# Designing a minibinder for a DUF4325 domain-containing protein

The target is a DUF4325 domain-containing protein from the Bacteroidota/Chlorobiota group.

Target sequence: MLKLIEKYNTTHLSTRTHAKQVFDDLMSLEPSKQVLDFTGIEFSSRSFMVQLYAMLASQHSQARFSNMNDQVEQMYRLALNAYNKPAAFQVSVDIGNAPRVMVLS

Starting binder: SKIYTVTIHIKEGEDLYVAELIYVDNRLIANLYKNGEHLATLIISDLSKEAVEMLGARIGDVLLISSPEVGKKVDEQLKYLVKKGQQ

Predicted structure:
Amino acid sequence: MLKLIEKYNTTHLSTRTHAKQVFDDLMSLEPSKQVLDFTGIEFSSRSFMVQLYAMLASQHSQARFSNMNDQVEQMYRLALNAYNKPAAFQVSVDIGNAPRVMVLS
Amino acid sequence: SKIYTVTIHIKEGEDLYVAELIYVDNRLIANLYKNGEHLATLIISDLSKEAVEMLGARIGDVLLISSPEVGKKVDEQLKYLVKKGQQ
């Protein structure tokens, strides 16, 4: 069992990098011990949960998510739905410079 | 001041999401749009790895990003801008 609040000393799970760290730590356990314990976790971002769930599902993991509050469970269900019904995205990136007279002032 | 920008266009069905990412004066700015409507402007002055990654997560929350690939692209472009601006 991976007790998230004890392992990472945080109540907020926010980044994709953190999700990858959680995945790696969980996968280091025997499959029968692969349980994520969300006791005391107050918040998960979309980015965290979408990343974590996708990594687990792609490995056909039987890992369990336990003790989620309502906000975290909402992110879990969103991640599950996004993985099972992935939206088609077209992404393009334009690199350039903004004008020297910036809106910042 | 040197200004560096990256604009990410994300099309999902009929919807167009835009993240205009700007590095200027040791800050990161994200101007976020849906179908031409401005949703938010996010600004950070802490450019540590963790703070930049948290900005990426906040961008994902505002744009309702649910794709790991799109999230990765956003994070990569933010990291690129920090490197470009600090070199």

All structures and binding effects here are computed predictions, not laboratory measurements.

## Round 1: H9E, I29L, G60E, D75K

What do these substitutions do to the starting binder, our first template?

Result: The variant is expected to be a much weaker binder. It has no reliable modelled placement. In the template, H9 hydrogen-bonds to target D94 and D75 forms a salt bridge with target R16, so both sites may now suffer charge repulsion.

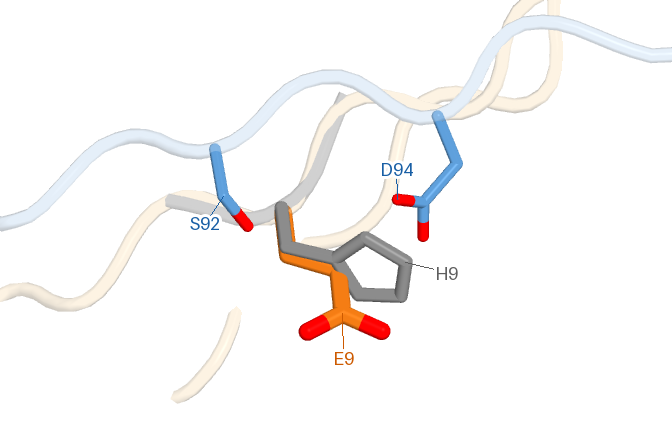
H9E overlaid on the template pose near target S92 and D94, with the old side chain gray, the new orange and target residues blue. The close-ups each come from a single predicted structure, whose polar contacts are dashed; the description keeps to bonds found in a majority of the models.

## Round 2: I29L, D75Y

How does leucine in strand 3 fare with tyrosine in helix 2?

Result: The pair is expected to reduce affinity sharply, leaving the binding mode uncertain. I29 has no consistent target contact, making the loss of D75's charge beside target R16 the likelier cause.

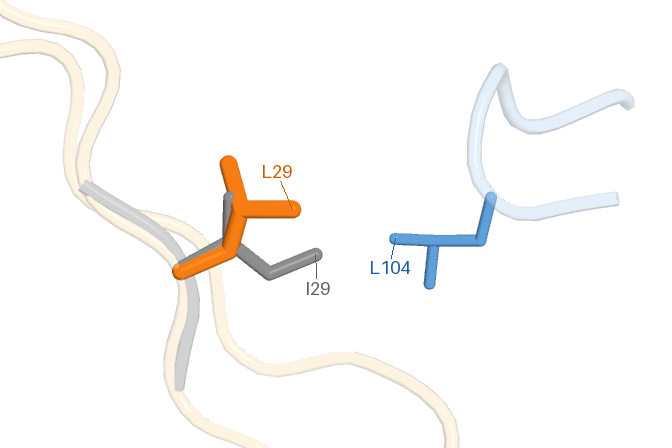
I29L overlaid on the template pose, with target L104.

## Round 3: T7H, G56Q, S67L, P68V

What if these small residues gain bulk?

Result: A much weaker binder is expected, with no convincing placement. Template S67 rests against target F89 and P68 against target V50. Crowding is plausible, but no single substitution can be blamed.

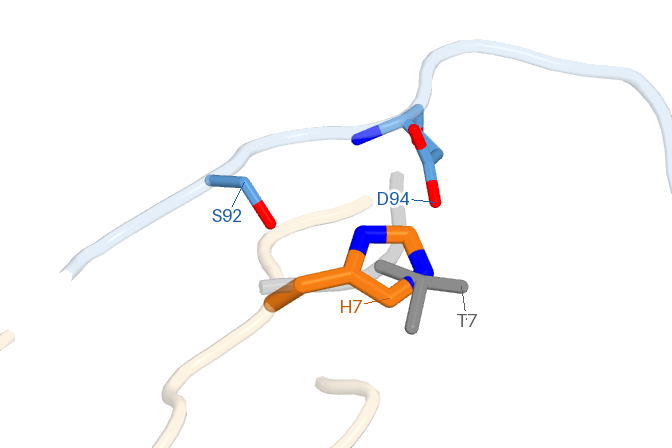
T7H overlaid on the template pose, with target S92 and D94.

## Round 4: I3E, L64E

What happens when two hydrophobic loop residues become glutamate?

Result: This is expected to enhance affinity, and the variant becomes the template. E3 gives up contact with target R100. E64 keeps the packing and backbone hydrogen bond to target R46, whose positive charge may favor an acid. Elsewhere, binder G56 and A57 gain backbone hydrogen bonds to target R16 and S47 respectively, while binder K72 leaves R16.

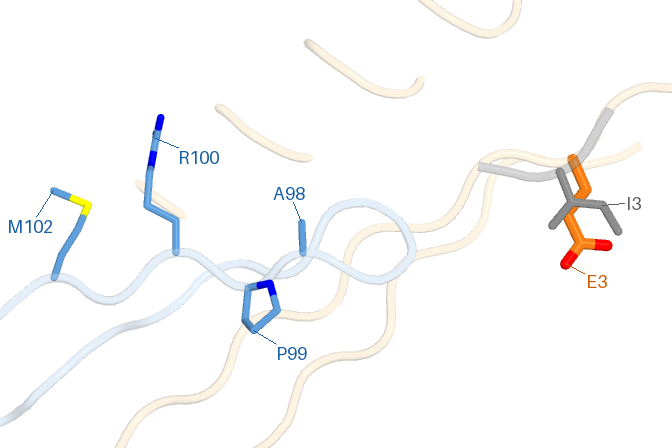
I3E with target A98, P99, R100 and M102.

## Round 5: M54L, E69K

What about leucine in helix 1 and lysine in helix 2?

Result: The variant is expected to be a weaker binder. M54 lies against target S14 and T15, which the shorter, branched leucine only grazes. Binder position 69 has no consistent contact either way, though its charge reversal could matter.

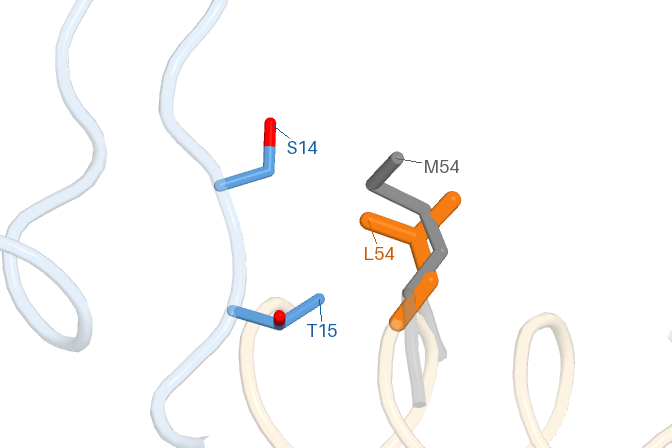
M54L with target S14 and T15.

## Round 6: V6T, E12D, G13K, D75N

How do changes around strand 1 combine with a neutral position 75?

Result: They are expected to reduce affinity greatly, and no dependable complex emerges. Asparagine cannot preserve D75's salt bridge to target R16, and shortening E12 may cost packing against target A87.

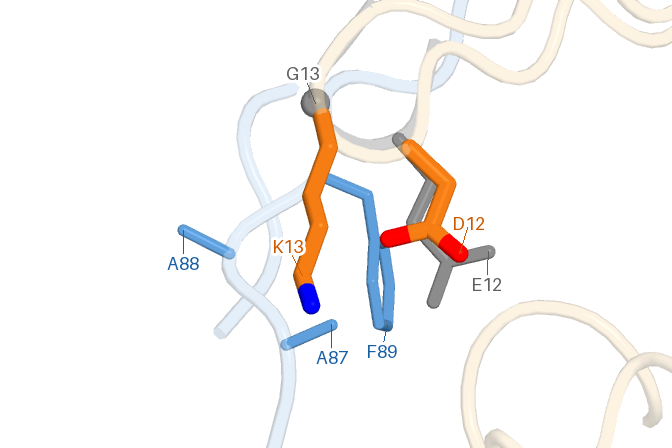
E12D and G13K overlaid on the template pose, with target A87, A88 and F89.

## Round 7: E12N, E53G, A57K, Y80L

What follows from changing strand 1 and both helices?

Result: A far weaker binder is expected, its position unresolved. Glycine removes the side chain that hydrogen-bonds to target T17, and lysine may not fit where A57 meets target T15.

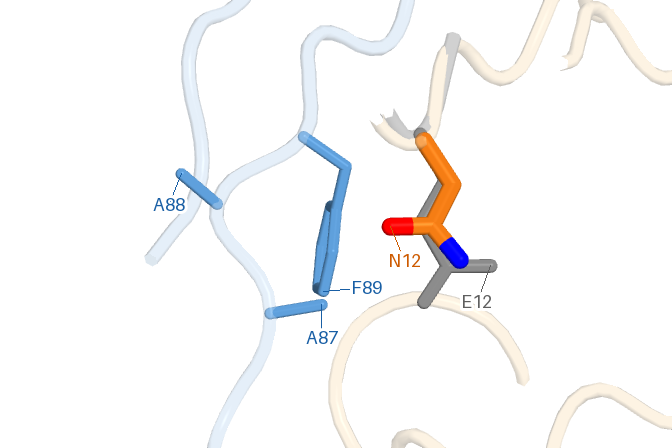
E12N overlaid on the template pose, with target A87, A88 and F89.

## Round 8: H9K, E53Q, D61A, K73Y

How does this less acidic combination fare?

Result: It is expected to reduce affinity severely, with no trustworthy placement. Template D61 hydrogen-bonds to the backbone of target R46 and S47. Alanine's side chain cannot, which is one possible cause among several.

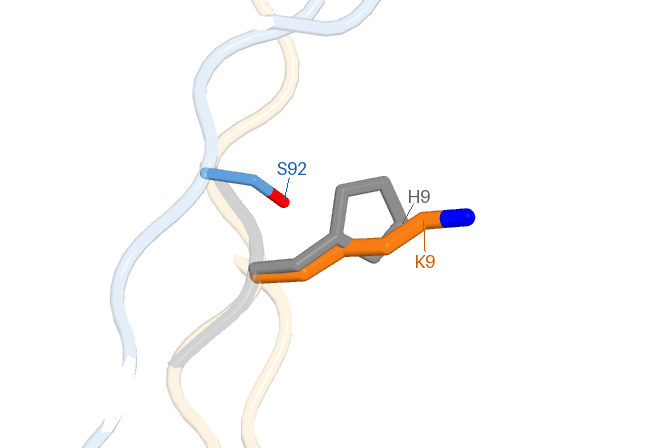
H9K overlaid on the template pose, with target S92.

## Round 9: M54K, E69R

What if both helix positions turn positive?

Result: The design is expected to be a much weaker binder. K54 keeps contact with target T15 but not S14, and binder E64 loses its backbone hydrogen bond to target R46. R69 finds no steady partner. Extra positive charge may suit this arginine-bearing surface poorly.

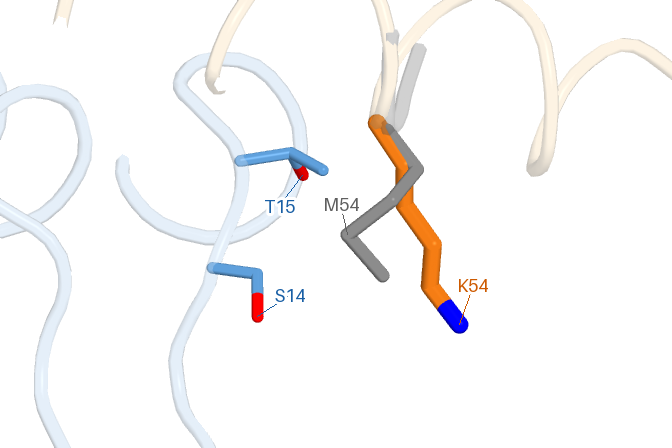
M54K with target S14 and T15.

## Round 10: E64Q, E69P

What do a loop glutamine and a helix 2 proline bring?

Result: They are expected to reduce affinity substantially, and the model settles on no clear arrangement. Glutamine removes the charge beside target R46, while proline may distort the helix.

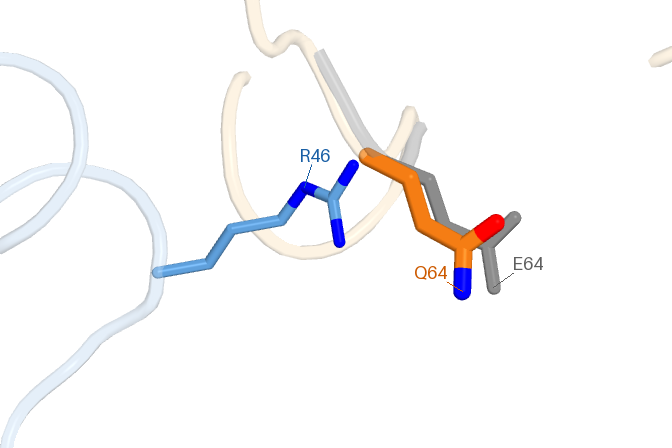
E64Q overlaid on the template pose, with target R46.

## Round 11: E12D, E64L

What if E12 shortens and position 64 returns to leucine?

Result: A weaker binder is expected. D12 retains target F89 but loses A87. The hydrogen bonds that binder G56 and A57 gained in round 4 also vanish, suggesting that E64 supports them, although it is never changed alone.

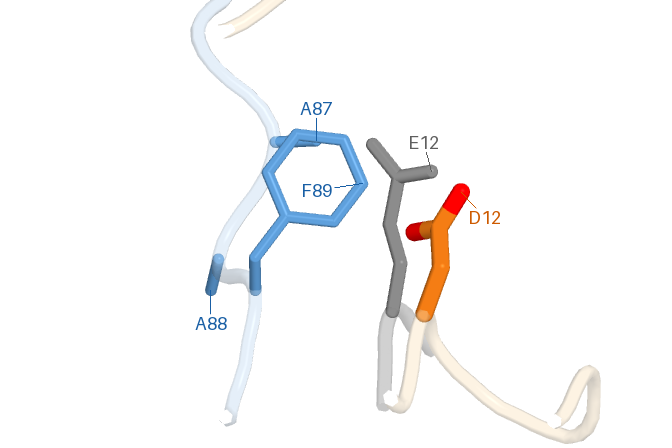
E12D with target A87, A88 and F89.

## Round 12: H9R, K73I

How do arginine in strand 1 and isoleucine in helix 2 perform?

Result: This variant is expected to be a stronger binder and becomes the template. R9 keeps the backbone pairing with target S92 and adds a salt bridge to target D94. I73 meets target V91, where lysine met V93, a plausible hydrophobic match. Either or both could explain the gain.

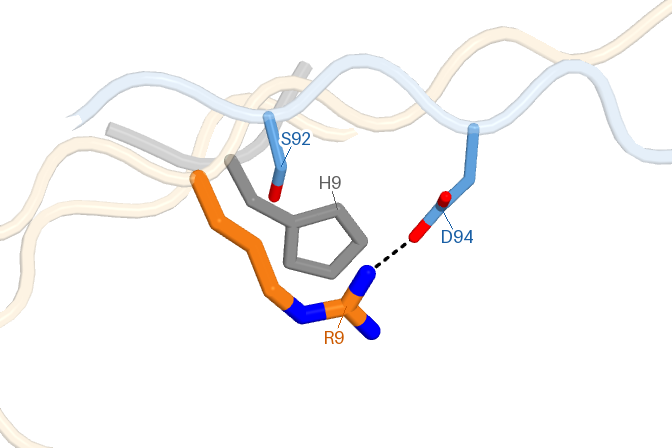
H9R with target S92 and D94.

## Round 13: P68I

What does replacing proline early in helix 2 do?

Result: The substitution is expected to enhance affinity and joins the template. Isoleucine keeps target V50 and Q51 but loses A54. Binder D61 gains packing against target S45, and binder I65 against target F89, while binder M54 loses its contacts. The benefit may come from this resettling.

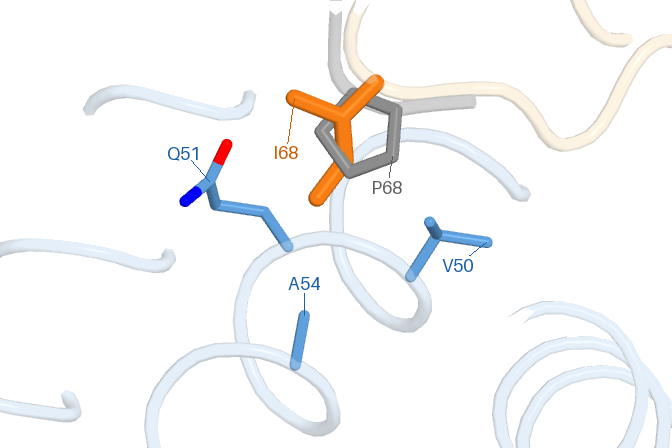
P68I with target V50, Q51 and A54.

## Round 14: G60L, K72E, D75E, Q77Y

How does the template respond to these helix substitutions?

Result: A stronger binder is expected, and all are carried forward. E72 adds a salt bridge to target R16, where lysine only packed, and E75 preserves the existing one. Y77 extends its contact from target V93 to include I95, while L60 only brushes target R46 and S47. Charge matching and hydrophobic coverage may both contribute.

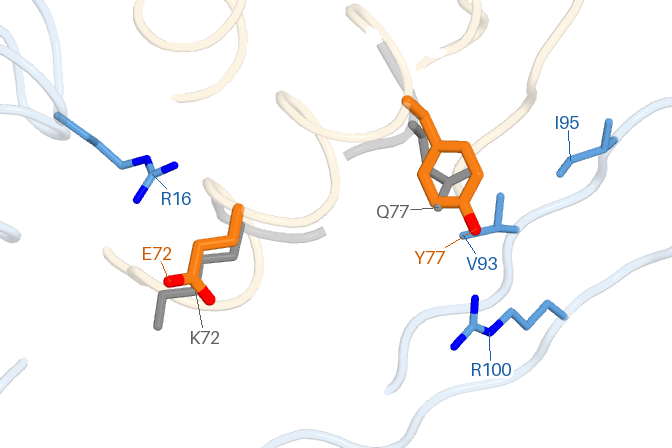
Q77Y and K72E with target R16, V93, I95 and R100.

## Round 15: E53V

What if this helix 1 glutamate becomes valine?

Result: The change is expected to reduce affinity. Valine still touches target T15 but cannot hydrogen-bond to T17, suggesting that the polar contact matters.

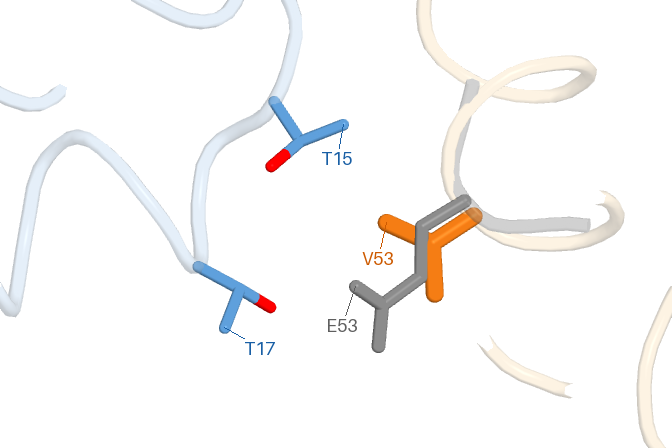
E53V with target T15 and T17.

## Round 16: G13E

Does an acid in the loop after strand 1 matter?

Result: Affinity is expected to stay about the same, so the template stands. Neither residue consistently contacts the target.

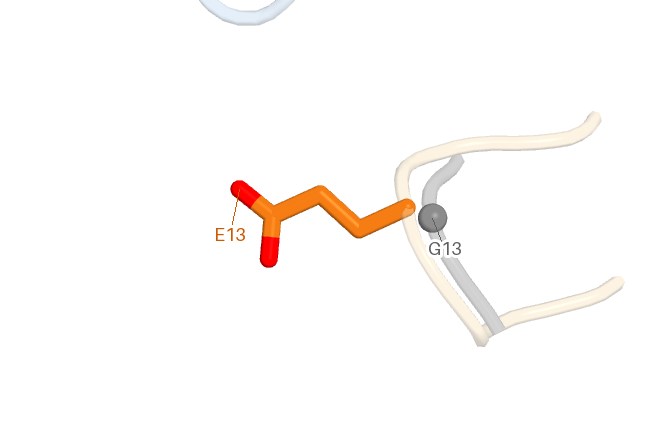
G13E, with no target residue close enough to draw.

## Round 17: T7N

How does asparagine compare with threonine in strand 1?

Result: A comparable binder is expected, and T7 stays. The hydrogen bond to target D94 joins backbone to backbone, which probably explains the tolerance.

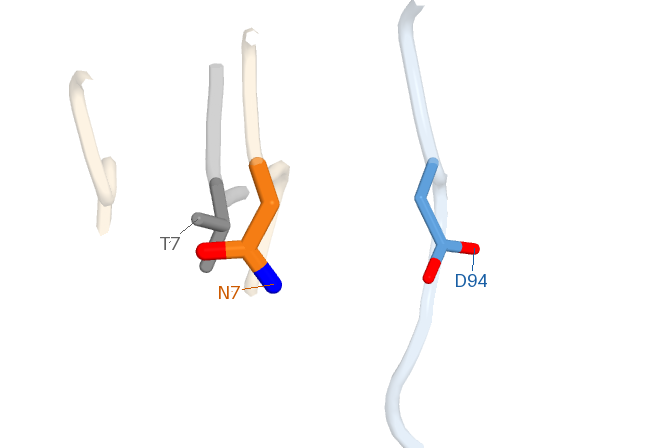
T7N with target D94.

## What this target wants

The best design comes from round 14: SKEYTVTIRIKEGEDLYVAELIYVDNRLIANLYKNGEHLATLIISDLSKEAVEMLGARILDVLEISSIEVGEIVEEYLKYLVKKGQQ

It carries I3E, H9R, G60L, L64E, P68I, K72E, K73I, D75E and Q77Y, and is expected to be a much stronger binder than the start.

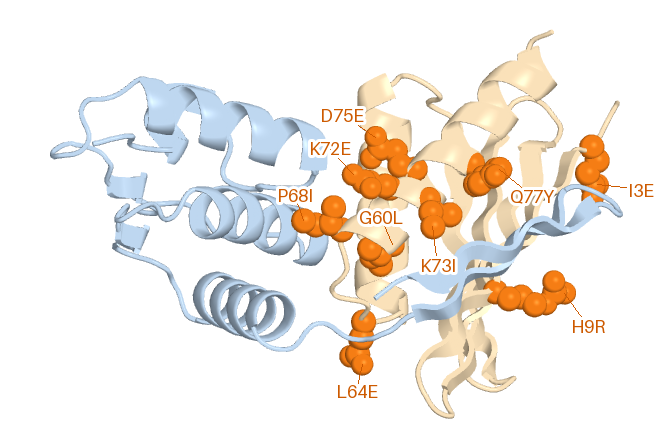
The final complex, with the target pale blue, the binder pale orange and substituted side chains as orange spheres.

The predictions favor a binder strand whose backbone at positions 7, 9 and 11 pairs with target D94, S92 and Q90. Alongside it, binder I10, I65, V70, I73, Y77 and Y80 supply hydrophobic or aromatic cover for target F89, V91, V93 and I95. Isoleucine is preferred to proline at binder position 68, against target V50.

They also favor acidic binder side chains: 72 and 75 for target R16, 53 for target T17, and 61 and probably 64 near target R46. Avoid valine at binder position 53. Removing the acid at 61, 64 or 75, shortening E12, or replacing M54 while making 69 positive also looks unfavorable, though that evidence comes only from combined substitutions.